The target is a RelE/StbE family addiction module toxin from Methylopila.

Target sequence: MIVRYTARARDHLRAIGDHIGQDDPIAAGRVLDRIGQAVSRLEAFPLSGRRGRRRGSYELLVPRLPYIVVYRMREDYVDILGVFHAARHPSTRTKP

Starting antibody Fv, with each chain numbered sequentially: VH: EVQLVQSGAEVKKPGSSVKVSCKASGYIFIFFDIHWVRQAPGQGLEWIGYIVINSKRKKYAQKFQGRVTLTSDKSTSTAYMELSSLRSEDTAVYYCARDTHDDYGFDVWGQGTTVTVSS VL: DIQMTQSPSSLSASVGDRVTITCRASEHKKSSLSWYQQKPGKVPKLLIYNNKNLGEGVPSRFSGSGSGTDFTLTISSLQPEDVATYYCQHGNNNLYTFGQGTRLEIK

Structure prediction before any mutation:
């Protein structure tokens, strides 16, 4: 599966990096790297996330970080729809 | 400011190799692809291939399969294109370009690197 | 691999003319078509992405249309600064191909 990022997902990632990077640029880089590592596993294991609230969407919890990757499966690729902080959207991201 | 800055011009002999660098700044390098495109003097644009920086997955145009290698270094935000077994028809300006992935458009281009292959 | 054929290979038009450049893919695939402008001595600039969307800072006189195998770039009212070579590009996240280019001049 080929992983693709939507413009919205890239905006989310930029905002995460900017927010953390105001106080700790090294930590921002590490957080973005770990989100990237979690997303890269979807190339081989696209069903490793749980089903999301919307039909056809999936949610991947980033290990040991408070971030949820929302994605959709297509015929040949995985679309990353957004990256959210778990505390900001726990009920809409964790259960129906 | 989003930028791609490429290494300087190269003059090479037939049969040798060239490695062109492309340093990215102003954006999160691992979430975009880097494409390589060349343009021979007076000719059109020719796609060479791409590298997905995050996963290191690569694709090459059939014409370049076996002669091109695309690599990257996340710690320096730099992509590389190496072309081996150079011939005179490889004389061209080589560009790197950023792909947004969502829309398949190359929205940011490096300034180009002139590679001249002469005997 | 998909081949992209542009028509015409060159054209000459007057300021204010409506200009149309076409691009044909050798086969129908799920894909996105982009258009690029390259002025003499400059790097290419993205004009149109995903068949019809204007790139950043691109004047509204440029438009893209088409689907499947047949695509069109239109300049509704040609301006002197539009002198360039125009390239279409097919992409599908796997393989990418440029058309051979269309050279546009002012007569």
């Amino acid at each position: 599966m080929i992983v693709r990022y939507t413009a919205r997902a890239r905006d989310h990632l930029r905002a995460i990096g900017d927010h953390i990077g105001q106080d700790d640029p090294i930590a921002a880089g590490r957080v973005l790297d770990r989100i990237g590592q979690a997303v890269s596993r979807l190339e081989a294991f696209p069903l490793s996330g749980r089903r999301g609230r919307r039909r056809g969407s999936y949610e991947l919890l980033v290990p040991r970080l408070p971030y949820i990757v929302v994605y959709r499966m297509r015929e040949d690729y995985v679309d990353i729809l957004g990256v959210f902080h778990a505390a900001r959207h726990p009920s809409t991201r964790t259960k129906p | 400011e989003v930028q791609l800055v490429q290494s300087g011009a190269e003059v090479k002999k037939p049969g040798s190799s060239v490695k062109v660098s492309c340093k990215a700044s102003g954006y999160i390098f691992i979430f975009f692809d880097i494409h390589w495109v060349r343009q021979a003097p007076g000719q059109g644009l020719e796609w060479i291939g791409y590298i997905v920086i995050n996963s290191k997955r690569k694709k090459y145009a059939q014409k370049f399969q076996g002669r091109v290698t695309l690599t990257s270094d996340k710690s320096t935000s730099t992509a590389y294109m190496e072309l081996s077994s150079l011939r005179s028809e490889d004389t061209a300006v080589y560009y790197c370009a950023r792909d947004t992935h969502d829309d398949y458009g190359f929205d940011v281009w490096g300034q180009g690197t002139t590679v001249t292959v002469s005997s | 691999d998909i081949q992209m054929t542009q028509s015409p290979s060159s054209l000459s038009a007057s300021v204010g003319d409506r200009v149309t450049i076409t691009c044909r893919a050798s086969e129908h695939k799920k894909s996105s078509l982009s258009w690029y402008q390259q002025k003499p001595g400059k790097v290419p600039k993205l004009l149109i992405y995903n068949n019809k969307n204007l790139g950043e800072g691109v004047p509204s006189r440029f438009s893209g249309s088409g689907s499947g195998t047949d695509f069109t770039l239109t300049i509704s009212s040609l301006q002197p600064e539009d002198v360039a070579t125009y390239y279409c590009q097919h992409g599908n996240n796997n393989l990418y191909t440029f058309g051979q280019g269309t050279r546009l001049e002012i007569k």

Every structure and every statement about binding here comes from computational prediction, not measurement.

Design 1 swaps heavy Arg57→Lys and heavy Tyr104→Arg. It underperforms the starting design in silico. Heavy Arg57 in CDR-H2 had rested against target Ile2, and heavy Tyr104 in CDR-H3 had grazed target Arg4 and Tyr77. The variant cannot be placed reliably, so its contacts are unknown. A positive charge near target Arg4 may be repelled, though either swap could be responsible.

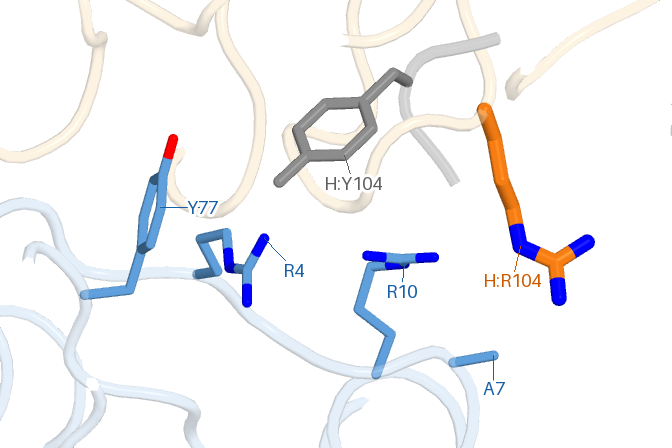
Heavy Tyr104→Arg near target Arg4, Ala7, Arg10 and Tyr77, with the old side chain gray, the new one orange and target residues blue. These views use one predicted model apiece and draw its polar contacts as dashes; the text follows the consensus of the predictions, so the two can differ.

Design 2 combines heavy Ile30→Thr, Thr100→Ile and Tyr104→His. Predicted binding is sharply reduced, and no dependable binding mode emerges. The original residues sit at the fringe of the interface: heavy Ile30 by target Leu32 and Asp33, heavy Thr100 by target Tyr5 and Arg10, and heavy Tyr104 by target Arg4 and Tyr77. Such light contacts do not explain so large a loss.

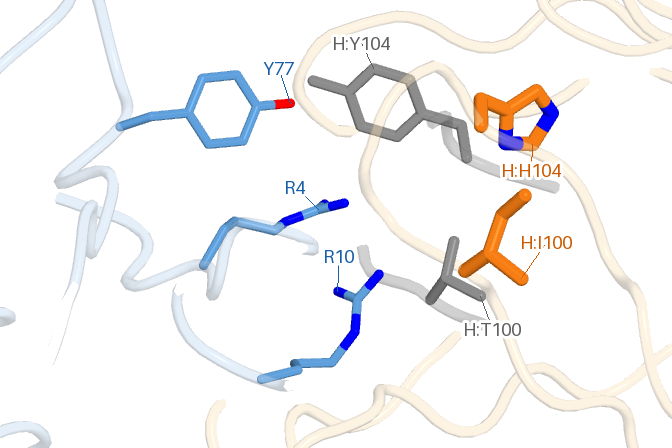
Heavy Thr100→Ile and Tyr104→His near target Arg4, Arg10 and Tyr77.

Design 3 carries heavy Phe32→Tyr, Asn54→Asp and Asp99→Pro. It is expected to be a much weaker binder, with an uncertain position on the target. Heavy Phe32 had leaned on target Arg10, which heavy Asp99 only brushed, while heavy Asn54 had hydrogen-bonded to the backbone of target Gly36. Aspartate lacks asparagine's side-chain hydrogen-bond donor, and proline restricts the backbone at the base of CDR-H3. Either could plausibly do harm.

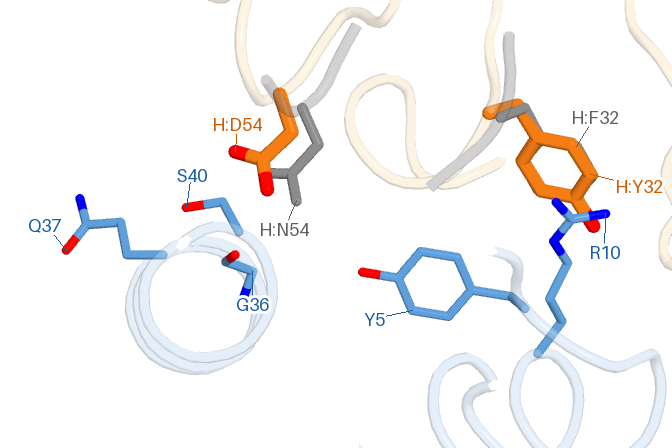
Heavy Asn54→Asp and Phe32→Tyr, overlaid on the earlier pose, with target Arg10, Gly36 and Gln37.

Design 4 makes the single swap heavy Phe32→Tyr. It outperforms the start in silico and becomes the working design. The CDR-H1 ring still lies against target Arg10, so the benefit presumably comes from the added hydroxyl, which suits a polar neighbor, although no new bond to it is evident here. The result also suggests that design 3 suffered from one or both of its other swaps.

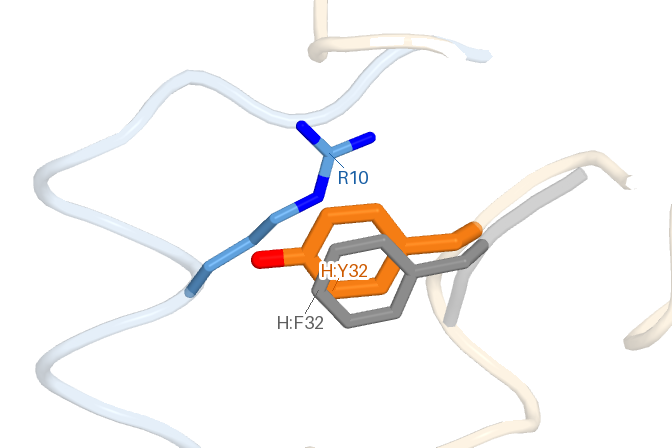
Heavy Phe32→Tyr beside target Arg10.

Design 5 pairs heavy Tyr32→Phe with heavy Asn54→His. Predicted binding falls far below that of the working design, and the complex is no longer well defined. Restoring phenylalanine gives up the previous gain, but the starting design docked with that residue. Suspicion therefore falls mainly on histidine, whose rigid ring may fit poorly where asparagine met target Gly36.

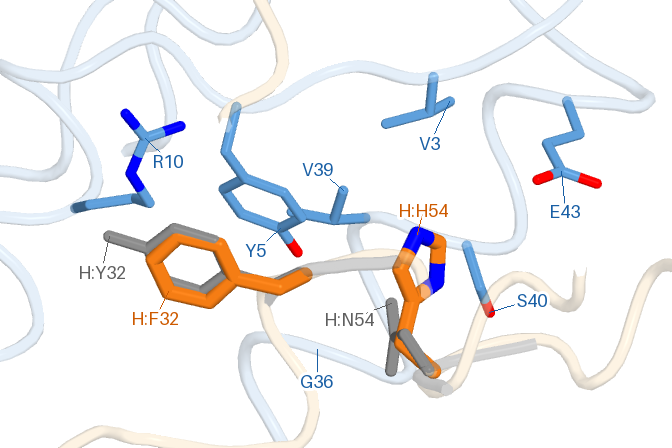
Heavy Asn54→His and Tyr32→Phe with target Arg10, Gly36 and Ser40.

Design 6 changes only heavy His101→Asp. It underperforms severely in silico and finds no convincing placement. In the working design, this CDR-H3 histidine lies against target Arg10. An acid might seem a natural partner for arginine, but the position appears to need the broad surface of a ring more than a complementary charge.

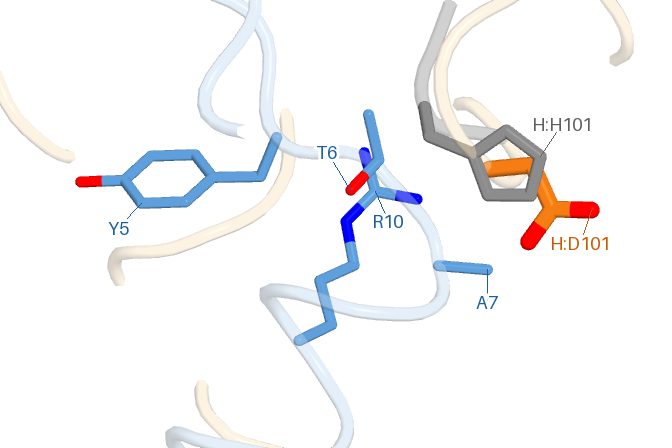
Heavy His101→Asp near target Tyr5, Thr6, Ala7 and Arg10.

Design 7 introduces heavy Ile30→Asp, Phe31→Ser and Asp102→Glu. A far weaker binder is expected, and its orientation is unresolved. Heavy Phe31 had nestled among target Tyr5, Leu13, Leu32 and Gly36, with its backbone hydrogen-bonded to target Arg10. Serine cannot fill that largely hydrophobic site, which is the likeliest problem. Heavy Asp30 could also bring like charges together near target Asp33, while heavy Asp102 had only skimmed target Tyr5 and Thr6.

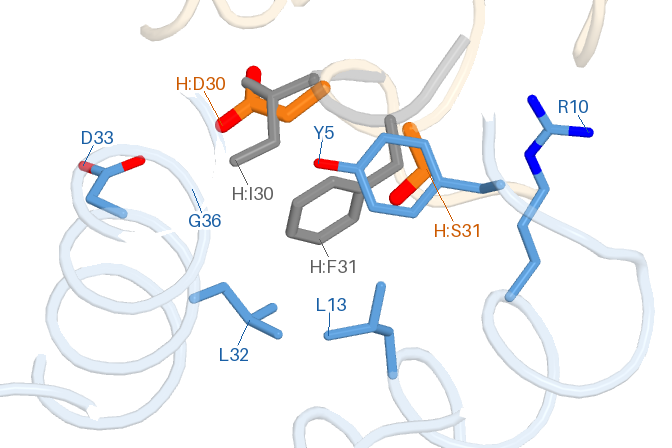
Heavy Phe31→Ser and Ile30→Asp, overlaid on the earlier pose, with target Tyr5, Leu13, Leu32 and Asp33.

Design 8 joins heavy His101→Asp with heavy Tyr104→Gly. Predicted binding is greatly reduced, again without a trustworthy pose. Heavy Tyr104 has no persistent target contact in the working design. Since design 6 showed a similar loss from replacing the histidine alone, we can say only that the glycine does not rescue it.

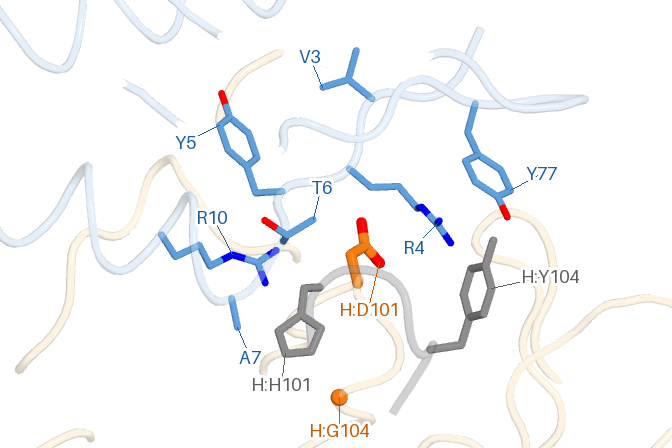
Heavy His101→Asp and Tyr104→Gly near target Arg4, Tyr5, Arg10 and Tyr77.

Design 9 swaps heavy Asn54→Met, heavy Tyr104→Glu and light Asn93→Tyr. Predicted binding is improved, and all three enter the working design. Heavy Met54 gives up the hydrogen bond to target Gly36 but lies along both Gly36 and Gln37, so a flexible nonpolar chain seems an acceptable substitute on this helix. Heavy Glu104 just reaches target Ala7, adding negative charge near an arginine-rich surface. In CDR-L3, light Tyr93 keeps the contacts with target Ile2 and Tyr77 and adds packing and a hydrogen bond with target Arg4.

Elsewhere, heavy framework Lys74 regains its starting salt bridge with target Asp33, and heavy Asp102 hydrogen-bonds to the backbone of target Ala7. The credit cannot be assigned to any one swap.

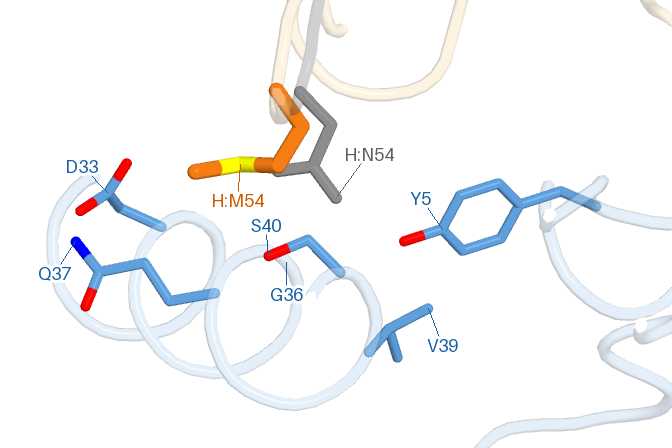
Heavy Asn54→Met beside target Gly36, Gln37 and Ser40.

Design 10 combines heavy Phe31→Tyr and Met54→Gly. It underperforms the working design by a wide margin in silico, and where it would sit is unclear. Tyrosine adds a hydroxyl to the ring that occupied the site between target Tyr5, Leu13, Leu32 and Gly36. Glycine removes the side chain that covered target Gly36 and Gln37. Both may degrade the fit against the same helix.

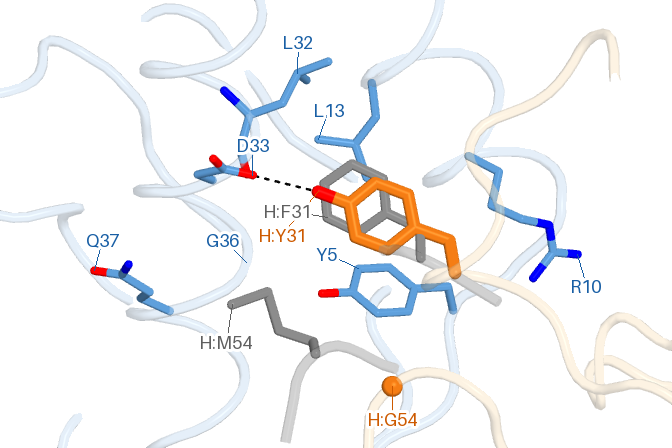
Heavy Phe31→Tyr and Met54→Gly with target Tyr5, Leu13, Leu32, Gly36 and Gln37.

Design 11 carries heavy Ile30→Phe, Ser55→Thr and Arg57→Glu. It is expected to bind much more weakly, and no reliable complex is obtained. Heavy Arg57 forms a salt bridge with target Glu43 in the working design, so reversing its charge probably turns attraction into repulsion. The other swaps add bulk where contact had been slight, at target Leu32 and Asp33 for heavy Ile30 and at target Ser40 and Glu43 for heavy Ser55.

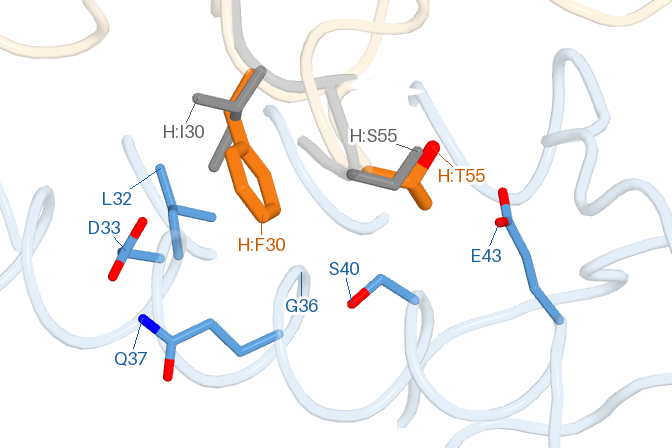
Heavy Ile30→Phe and Ser55→Thr, overlaid on the earlier pose, with target Leu32, Asp33, Ser40 and Glu43.

Design 12 introduces heavy Asp33→Leu and Val52→Asn. The pair outperforms the working design in silico and is carried forward. Neither residue at heavy position 33 holds a lasting target contact, heavy Asn52 only approaches target Glu43, and light Tyr93 loses its hydrogen bond to target Arg4. The contacts do not account for the gain, which may arise indirectly through the shape of the loops.

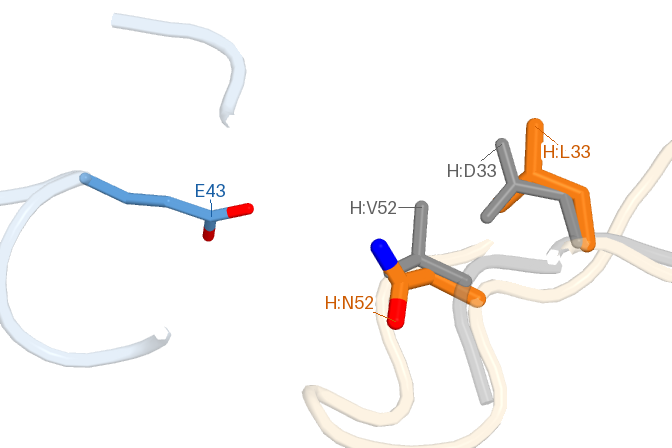
Heavy Val52→Asn and Asp33→Leu with target Glu43.

Design 13 swaps heavy Ile30→Met, heavy Asn52→Tyr and light Asn92→Phe. Predicted binding drops steeply. Heavy Met30 sits more closely on target Leu32 and Asp33 than isoleucine did, and heavy Tyr52 grazes target Tyr5 as well as Glu43. However, light Phe92 loses asparagine's faint contact with target Tyr77, and light Tyr93 comes away from target Arg4. The larger side chains may disturb the light chain's seating, though no single cause is isolated.

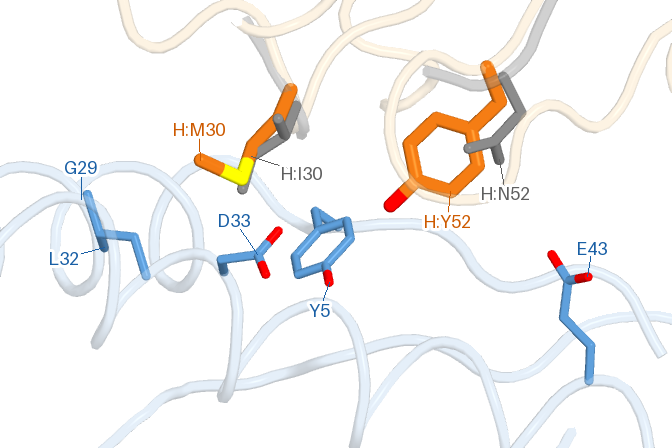
Heavy Ile30→Met and Asn52→Tyr with target Tyr5, Leu32, Asp33 and Glu43.

Design 14 makes the swaps heavy Phe31→Tyr, Tyr32→Trp and Ser55→Thr. The result is expected to be a far weaker binder. Heavy Tyr31 keeps the ring's packing and adds a hydrogen bond to the backbone of target Leu32, and heavy Thr55 settles against target Ser40. But heavy Trp32, while still touching target Arg10, lacks the hydrogen bond that tyrosine makes to it in the working design. The backbone of heavy Thr100 also loses its bond to that arginine. A looser hold on target Arg10 may outweigh the new contacts.

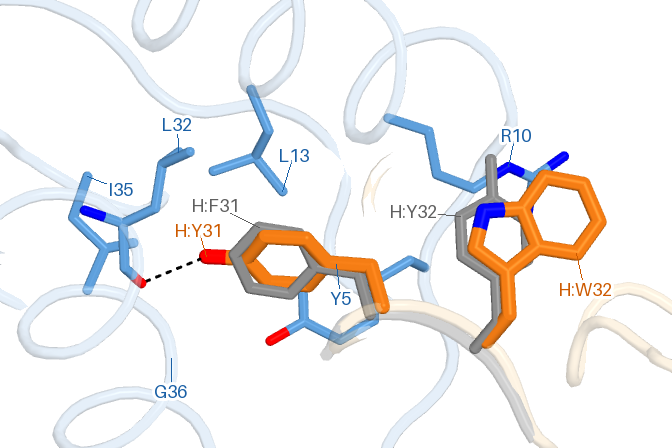
Heavy Phe31→Tyr and Tyr32→Trp with target Tyr5, Arg10, Leu13 and Leu32.

Design 15 combines heavy Ile30→Gln, heavy Thr100→Gly and light Tyr93→Thr. It is expected to be a stronger binder and takes over as the working design. Heavy Gln30 turns a glancing contact into a hydrogen bond with target Asp33, as suits a neutral donor beside an acid. Heavy Gly100 preserves the backbone bond to target Arg10, which needs no side chain. Light Thr93 gives up target Tyr77 but keeps Ile2 and Arg4, and heavy Arg57 again rests on target Ile2. The glutamine is an appealing explanation, but it is not tested alone.

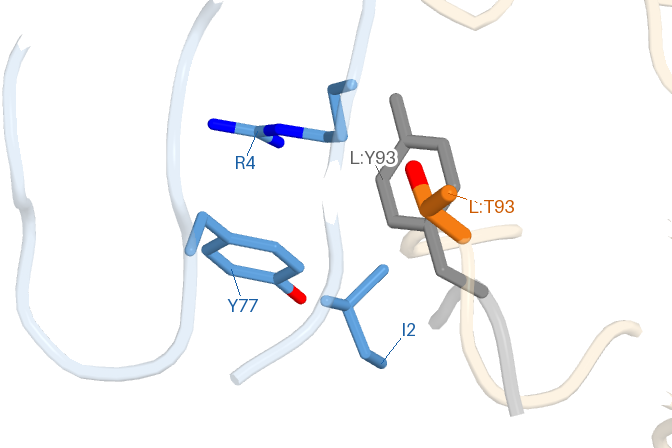
Light Tyr93→Thr with target Ile2, Arg4 and Tyr77.

Design 16 changes only heavy His101→Tyr. Predicted binding is essentially unchanged, and the working design keeps histidine. Both rings lie against target Arg4 and Tyr5, although heavy Arg57 slips off target Ile2 in the variant. Set beside the loss with aspartate, this suggests that a flat aromatic surface is what matters here.

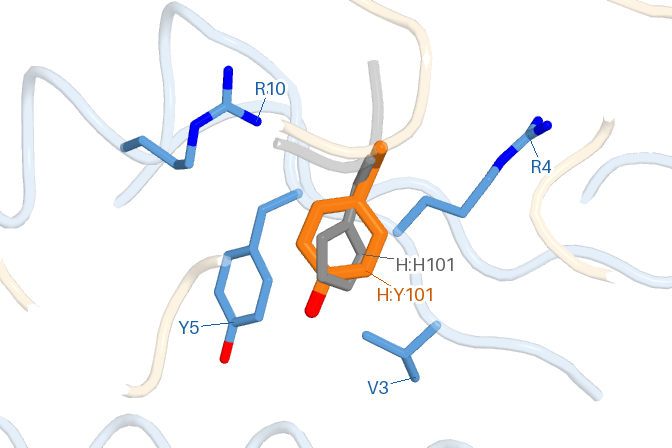
Heavy His101→Tyr with target Val3, Arg4, Tyr5 and Arg10.

Design 15 is the best overall, with a confidently modelled interface and predicted binding far better than at the start. It carries heavy Gln30, Tyr32, Leu33, Asn52, Met54, Gly100 and Glu104, together with light Thr93.

Final sequence: VH: EVQLVQSGAEVKKPGSSVKVSCKASGYIFQFYLIHWVRQAPGQGLEWIGYINIMSKRKKYAQKFQGRVTLTSDKSTSTAYMELSSLRSEDTAVYYCARDGHDDEGFDVWGQGTTVTVSS VL: DIQMTQSPSSLSASVGDRVTITCRASEHKKSSLSWYQQKPGKVPKLLIYNNKNLGEGVPSRFSGSGSGTDFTLTISSLQPEDVATYYCQHGNTNLYTFGQGTRLEIK

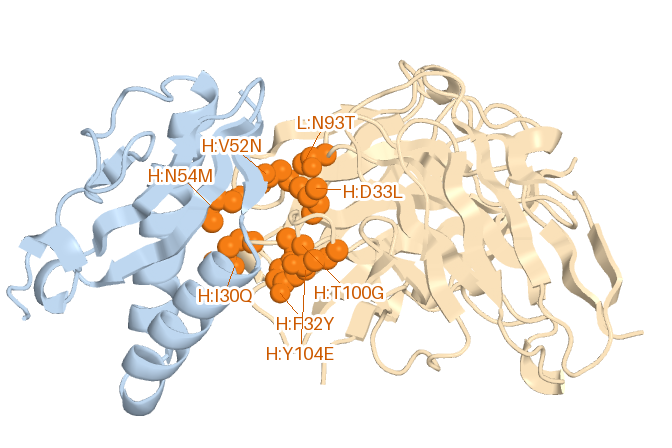
The final complex, with the target pale blue, the binder pale orange and side chains that differ from the start as orange spheres.

The predictions favor a hydrophobic center surrounded by well-matched polar contacts. Heavy Phe31 fills the site formed by target Tyr5, Leu13, Leu32 and Gly36, flanked by heavy Ile28 on target Arg14 and Leu32 and by heavy Met54 on target Gly36. Target Arg10 takes a ring and a hydrogen bond from heavy Tyr32, a backbone bond from heavy Gly100 and a salt bridge from heavy Glu104. The target's acids are best met by donors and positive charges, with heavy Gln30 and Lys74 at Asp33 and heavy Arg57 at Glu43.

Along the target's first strand and the residues just after it, the models favor histidine or tyrosine at heavy 101 against Arg4 and Tyr5, and heavy Asp102 at Thr6 and Ala7. Light Thr93 and Asn94 cover target Ile2, while the backbone of light Asn92 bonds to target Tyr77.

The clearest swap to avoid is aspartate at heavy 101. With less certainty, since these changes came in combinations, the predictions also disfavor replacing heavy Phe31 or Arg57, putting tryptophan at heavy 32, placing aspartate, histidine or glycine at heavy 54, and adding large rings at heavy 52 or light 92.